# A minibinder against a FAS1-like dehydratase domain

The target is a FAS1-like dehydratase domain-containing protein from Bacillaceae, and the sequence may cover just one domain.

Target sequence: MIDKKWIGAKTDWIPITVTSKQIEQFCQTIDEKNPLYLDKHAAKKAGYEDILLPPTYPILFWQRLKIPWLIGDFTMIQSEQSFSYKQTLIANKRYHCQIDLKKLRTRGKQQFIVHRLSIVDKDKLAATSDTTMVLRYTEE

Starting design, a 92-residue minibinder: MAKRRRRFEVKRAAPSPDGDPEAAARAIFRAVAEAVLGPDLPPPYHISLRREGDYVVITIRAETDDEVIEIVIEFLGPSPEFLQTTLLRALS

Modelled complex:
């Protein structure tokens, strides 16, 4: 089980740059064809420096981060995923991201947790994404 | 203090006819991707994907000086167990 001392713990910051090819692959998977995600000229006409990340794309950043407190034998049920955007994310731009443990509540063999992924453009917060989940442990 | 106009939209969709969790996750993510490109949704805005029994409910909310926009999309039928894991498998 996660120890309550980990509340407020943070991963290292890592650099993240999403290429146009990665966005194209994501769009193919979800059957998205809008030119703002796929055509740089369309994105520039709309006032962006490059094509946009689809708004749910940042969930893939989780696989790039090591979360030291999320260890053990458990099953996981996600109840909510949220995204708050202060700026639109674009391809080929260098961001940094970090995950922190925002909330932890233990009840019997279950833990109710909220993680926050933070995405920054230099020193400015660009977006956050909160993952709300229940961990169910089998035995000690 | 100026009164702001409220724009509220509700949409309903079925994520997959076969109940395939990967197809459901893909449809949900496409619906979000299309909804944020609707008129007048520049940042700041907030997106929530929430499991509600047999539904996944998507809420998109933006506030401007003149308007509060709220778009609610309900996906009827089997929901994915974990959206991240389901989409990661679909991308493999």

The binder's second strand pairs with an exposed target strand, with binder Y45, I47, L49 and R51 making backbone hydrogen bonds to target Y85, F83, Q81 and S79. Its first helix lies across target I30, Y37, P55 and T56, and binder R30 forms a salt bridge with target D31. The second helix and the loop leading into it meet target F26, I59 to Q63, M76 and Q78.

All structures and outcomes here are predicted by a model, and none has been measured. Each variant is compared with the working design, the best so far. Mutations always refer to the binder.

## Y45M/F82H

With Y45M/F82H, computed binding goes down sharply. Y45 lies against target Y85 at one end of the paired strands, while loop residue F82 touches target M76 and Q78. The variant has no reliably predicted placement, so its new contacts are unknown. Losing either aromatic contact could be responsible.

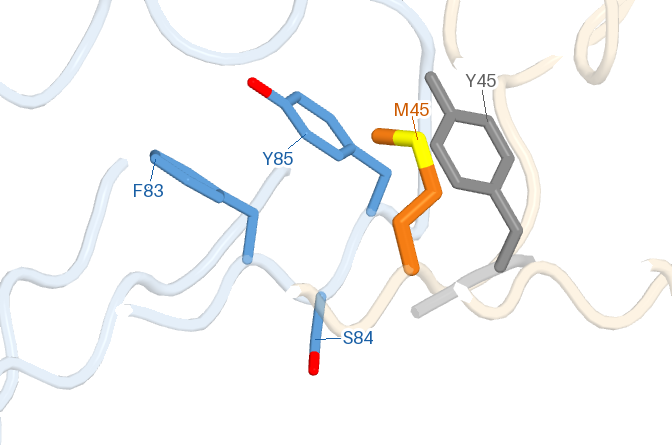
Y45M laid onto the earlier pose near target F83, S84 and Y85, with the old side chain gray, the new one orange and target residues blue. Only one of the repeated predictions is pictured each time, with dashes for its possible hydrogen bonds; the text goes by what most predictions agree on, which may be fewer bonds.

## L49R/E81F

The L49R/E81F variant scores far below the working design. Arginine keeps the backbone bond to target Q81 and adds another hydrogen bond there, but gives up leucine's contact with target F83. In the loop, F81 reaches target M76 and I77, while neighboring binder F82 loses its packing. A charge beside a nonpolar patch and a disturbed loop are both plausible costs.

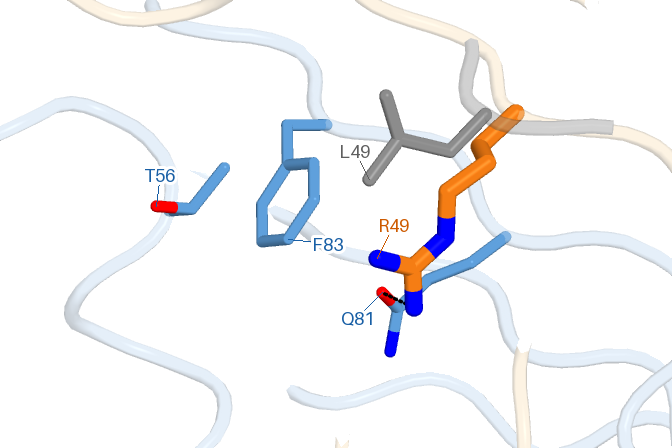
L49R with target T56, Q81 and F83.

## H46E/L49I

Combining H46E and L49I leaves computed binding about level. Glutamate touches target S84 without histidine's hydrogen bond. Isoleucine preserves the backbone pairing with target Q81 but no longer contacts target F83. Neither lost contact appears essential, and the starting design stays in place.

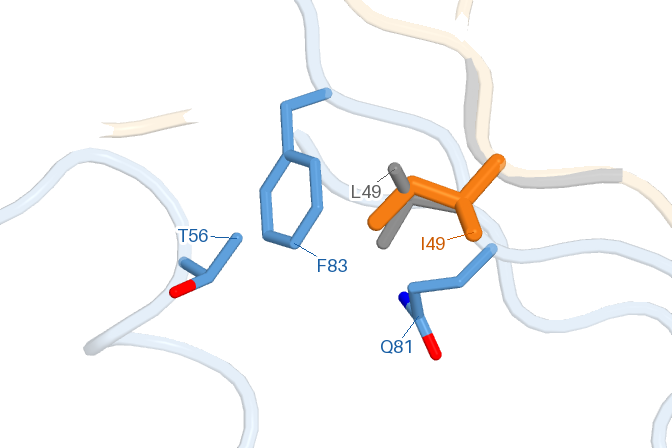
L49I with target T56, Q81 and F83.

## L83D

Computed binding goes up with L83D. The loop leucine makes a backbone hydrogen bond to target Q78, whereas aspartate only brushes target M76, I77 and Q78. The gains lie further along the binder, where L88 reaches target I59 and S92 hydrogen-bonds to target Q63. Aspartate often stabilizes the start of a helix, so it may help seat the second helix, though that is an inference. L83D enters the working design.

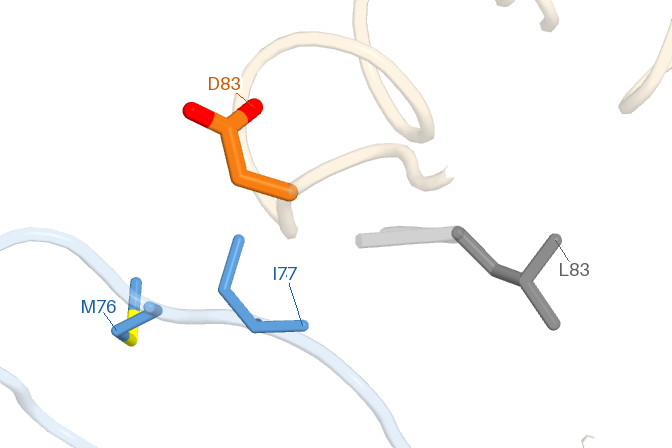
L83D near target M76 and I77, with the old binder laid onto the new pose.

## R30N/A33L

R30N/A33L, a pair in the first helix, sends computed binding far down. Asparagine hydrogen-bonds to the backbone of target I30 but cannot replace arginine's salt bridge with target D31. Leucine loses alanine's backbone bond to target Y37 and presses against target I30, E32, P54 and P55. Lost charge pairing and crowding may both contribute.

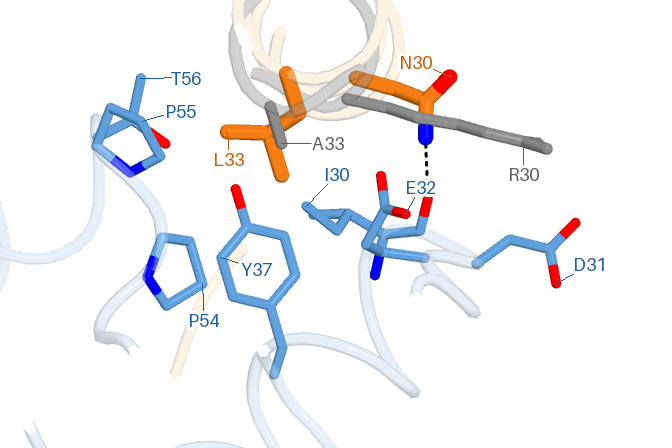
A33L and R30N among target I30, D31, E32, Y37, P54, P55 and T56.

## Q84T/L87I

This variant carries Q84T/L87I in the second helix and scores about the same as the working design. Where glutamine now rests against target M76, threonine pairs with its backbone and hydrogen-bonds to target Q78. Isoleucine retains leucine's current contact with target I59 and also touches Q78. The added contacts bring no evident benefit, and neither mutation is kept.

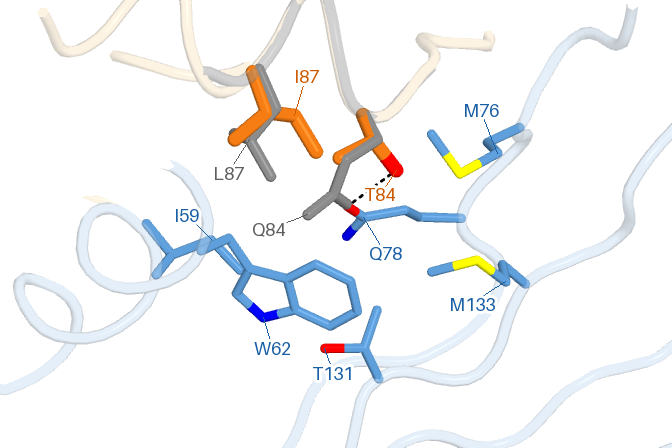
Q84T and L87I near target I59, W62, M76 and Q78.

## I47Y

On its own, I47Y produces a large drop in computed binding. Isoleucine sits between target P55 and F83. Tyrosine keeps those contacts and the strand pairing, and even adds hydrogen bonds to the backbone of target P55 and T56. However, binder L49 loses target F83, and binder A33 loses target E32. The likely reading is that the ring is too large for this space and shifts its neighbors.

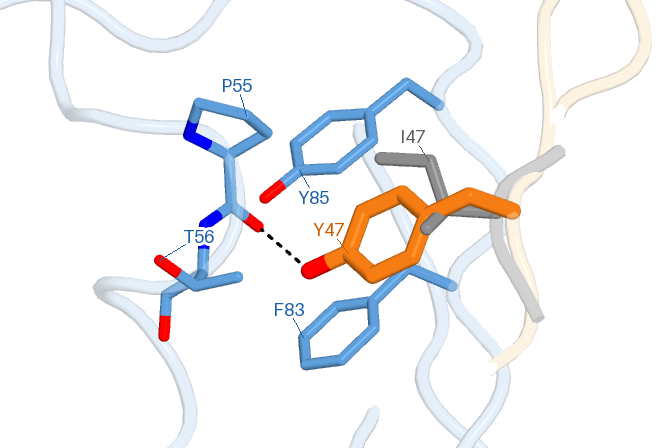
I47Y with target P55, T56, F83 and Y85.

## I47L/S48H

The strand pair I47L/S48H scores below the working design. Leucine holds target F83 but no longer touches target P55. Histidine keeps serine's hydrogen bond to target E80 and adds packing against E80 and S82. Position 47 may be sensitive to shape as well as size, although this variant cannot separate the two mutations.

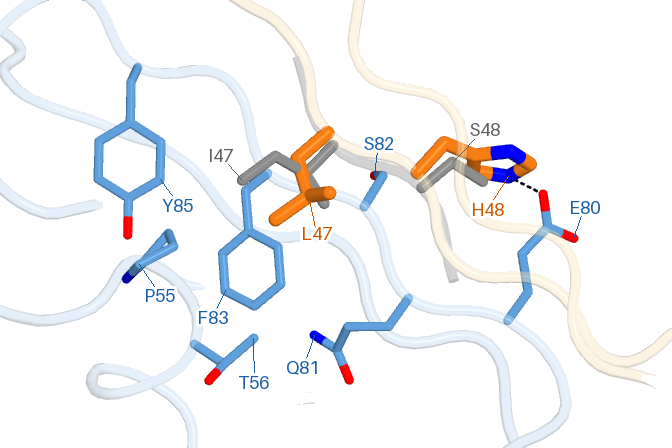
I47L and S48H near target P55, E80, S82 and F83.

## S48Y

S48Y makes little difference to computed binding. Tyrosine trades the hydrogen bond with target E80 for contact with target S82, and elsewhere binder E81 gains a salt bridge to target R136. Side chains alternate sides along a strand, so position 48 points away from the nonpolar space used by I47. Its tolerance of a ring makes I47L the likelier cause of the preceding loss.

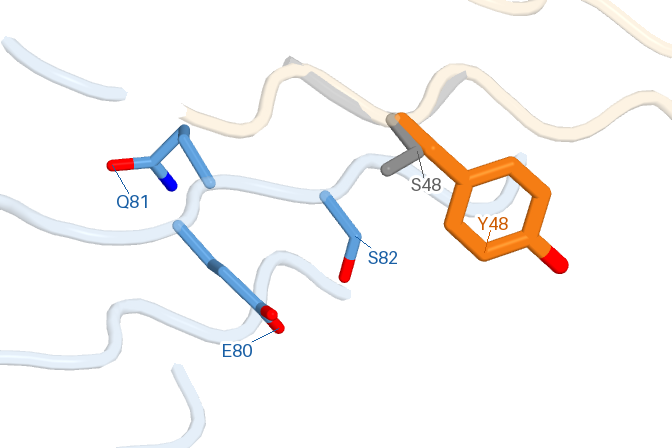
S48Y with target E80, Q81 and S82.

## R26A/V32M

Computed binding goes down when R26A and V32M are combined in the first helix. Arginine lies along target T29 and I30, while alanine scarcely reaches I30. Methionine keeps valine's contact with target T56 but loses P55. Binder R30 also loses its hydrogen bond to the backbone of target D31, suggesting that one or both mutations unsettle the helix.

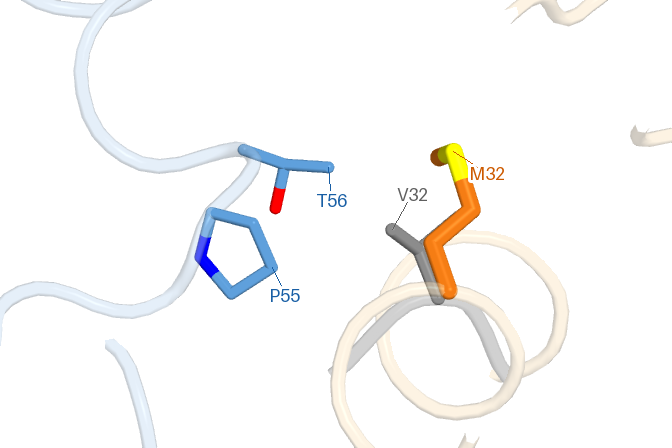
V32M with target P55 and T56.

## R30L

The single mutation R30L scores below the working design. Leucine touches target D31 and E32 but offers these acidic residues neither a positive charge nor a side-chain hydrogen bond. The salt bridge and the bond to the D31 backbone both disappear. Together with the asparagine variant, this suggests that arginine's charge and reach suit this patch.

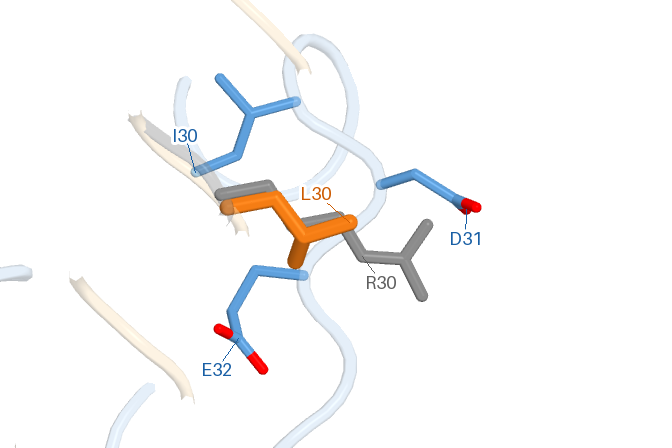
R30L with target I30, D31 and E32.

## F29G

With F29G, computed binding is essentially unchanged. Phenylalanine covers target T56 and I59, whereas glycine only grazes target I30 and T56. Binder A33 gains contact with target P55, and binder L88 with target W62, which might compensate. Still, the contacts do not fully explain why removing a whole ring from the first helix is tolerated. F29 is retained.

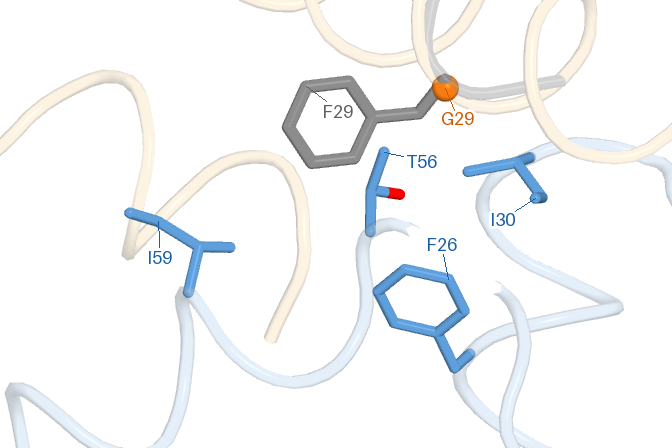
F29G with target F26, I30, T56 and I59.

## P42K/L49I

Computed binding goes up for P42K/L49I. The loop proline has no persistent target contact, but lysine hydrogen-bonds to target Y48. Isoleucine keeps the backbone bond to target Q81 while shedding leucine's packing against Q81 and F83. Binder P43 gains target Y85, and binder E81 touches target I77 and forms a salt bridge with R136.

Since L49I gave no gain alongside H46E, lysine is a plausible contributor, but neither mutation is tested alone. Both join L83D in the working design.

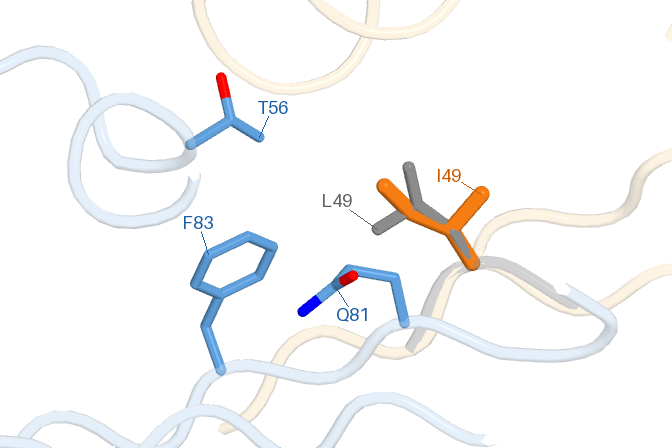
L49I near target T56, Q81 and F83.

## L37I

The L37I variant scores about level with the updated working design. At this first-helix position, both isomers touch target N34, L36 and Y37, so the patch seems to accept either nonpolar shape. A new hydrogen bond from binder D40 to target Y48 brings no clear advantage, and leucine stays.

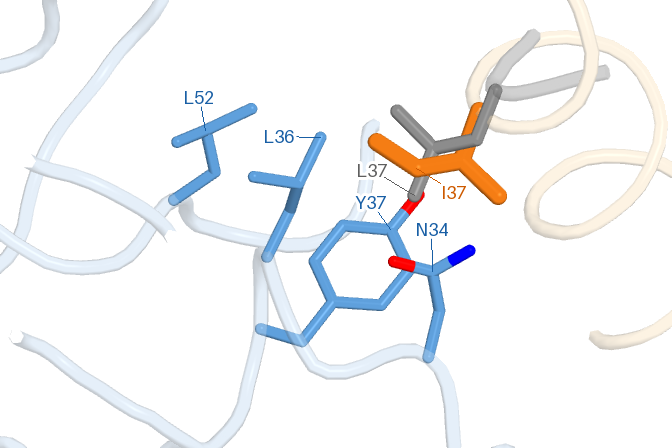
L37I with target N34, L36, Y37 and L52.

## V10I/S48T

No appreciable change in computed binding follows V10I/S48T. Position 10, in the first strand, makes no lasting target contact with either side chain. Threonine at 48 touches target E80 without serine's hydrogen bond, another sign that this bond is dispensable.

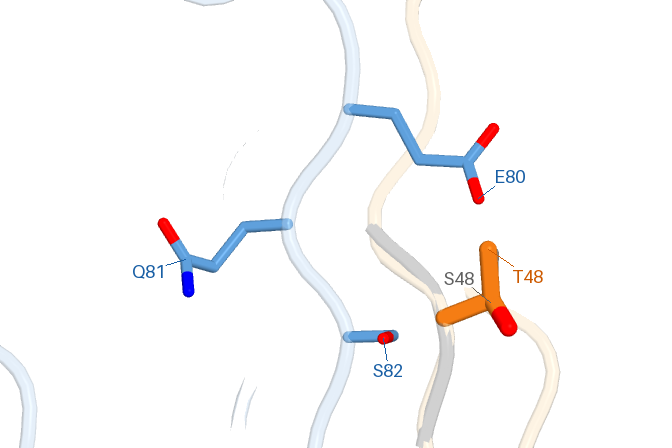
S48T with target E80, Q81 and S82.

## L37I/Q84T

Together, L37I and Q84T score much like the working design. Isoleucine again covers target N34, L36 and Y37. In the current working design, Q84 already pairs with the backbone of target M76 and hydrogen-bonds to target Q78, and threonine simply reproduces these interactions.

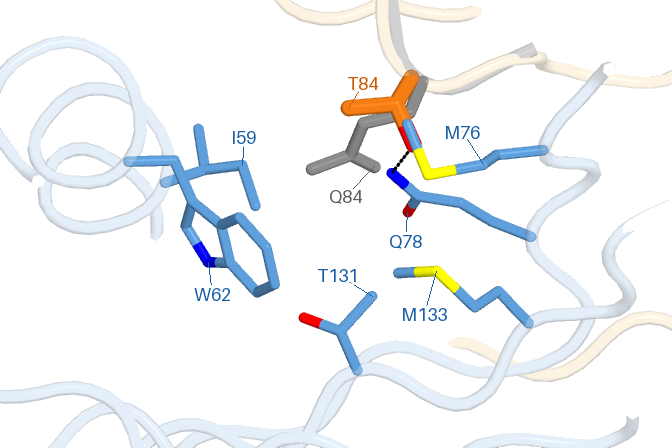
Q84T near target I59, W62, M76 and Q78.

## T85Q

Computed binding holds steady with T85Q. Neither threonine nor glutamine engages the target consistently from this second-helix position, so exchanging one polar side chain for another probably matters little. Neighboring binder Q84 gains contact with target W62, without evident benefit.

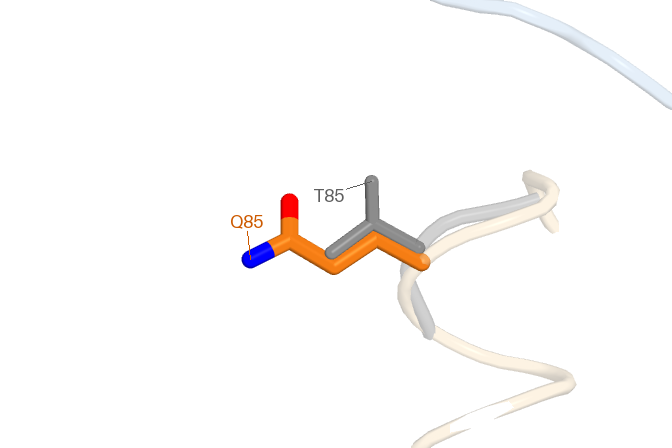
T85Q, with no target residue close enough to be drawn.

## Q84T

Alone, Q84T scores neither clearly above nor below the working design. Threonine preserves glutamine's contacts with target M76 and Q78, while binder P43 loses target Y85 and binder L88 loses target W62. As in the paired variants, the shorter polar side chain appears sufficient. It is not carried forward.

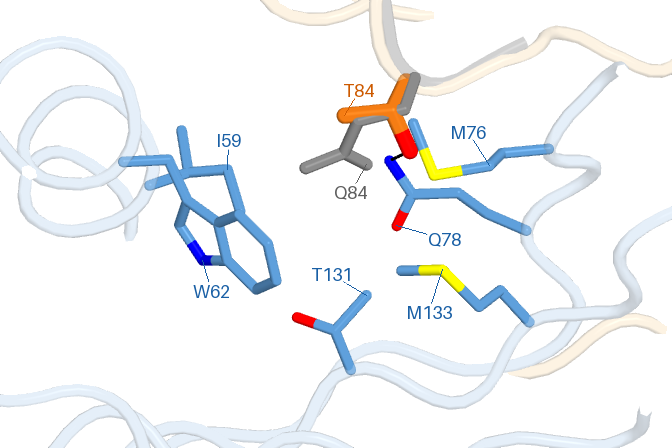
Q84T with target M76 and Q78 and the nearby I59, W62, T131 and M133.

## The final design and what the target favors

The best design overall is P42K/L49I/L83D. It scores above the starting design, and its interface is predicted with confidence.

Final sequence: MAKRRRRFEVKRAAPSPDGDPEAAARAIFRAVAEAVLGPDLKPPYHISIRREGDYVVITIRAETDDEVIEIVIEFLGPSPEFDQTTLLRALS

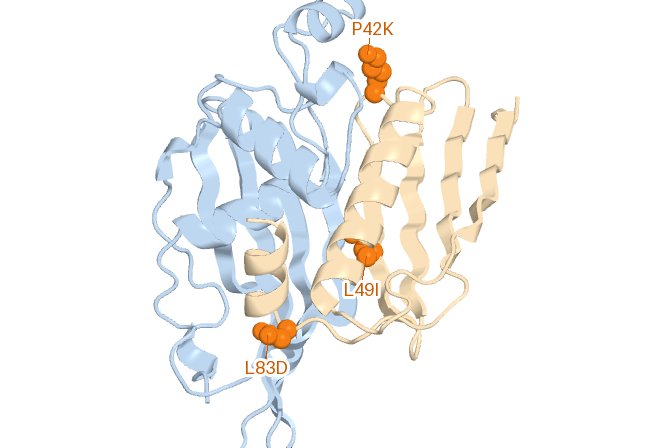
The final complex, with the target pale blue, the binder pale orange and the side chains that differ from the start shown as orange spheres.

The predictions favor a binder strand paired with target S79 to Y85, with a compact, branched nonpolar side chain at binder position 47 between target P55 and F83. Isoleucine does best of those tried, and tyrosine fares badly despite extra hydrogen bonds. Position 49 accepts leucine or isoleucine, while 46 and 48 appear more permissive.

On the first helix, the predictions favor arginine at 30 facing target D31, and either leucine or isoleucine at 37. Around the second helix, they favor aspartate over leucine at 83 and accept glutamine or threonine at 84, with binder L87, L88 and L91 covering the nonpolar surface of target F26, I59 and L60. Lysine at 42, reaching target Y48, is favored in combination with I49.

Binder R26, V32, A33, Y45, E81 and F82 are safest retained, although the evidence for each comes only from paired mutations. The changes to avoid are added bulk at 47, loss of the positive charge at 30 and, less certainly, a large side chain at 33 or a charged one at 49.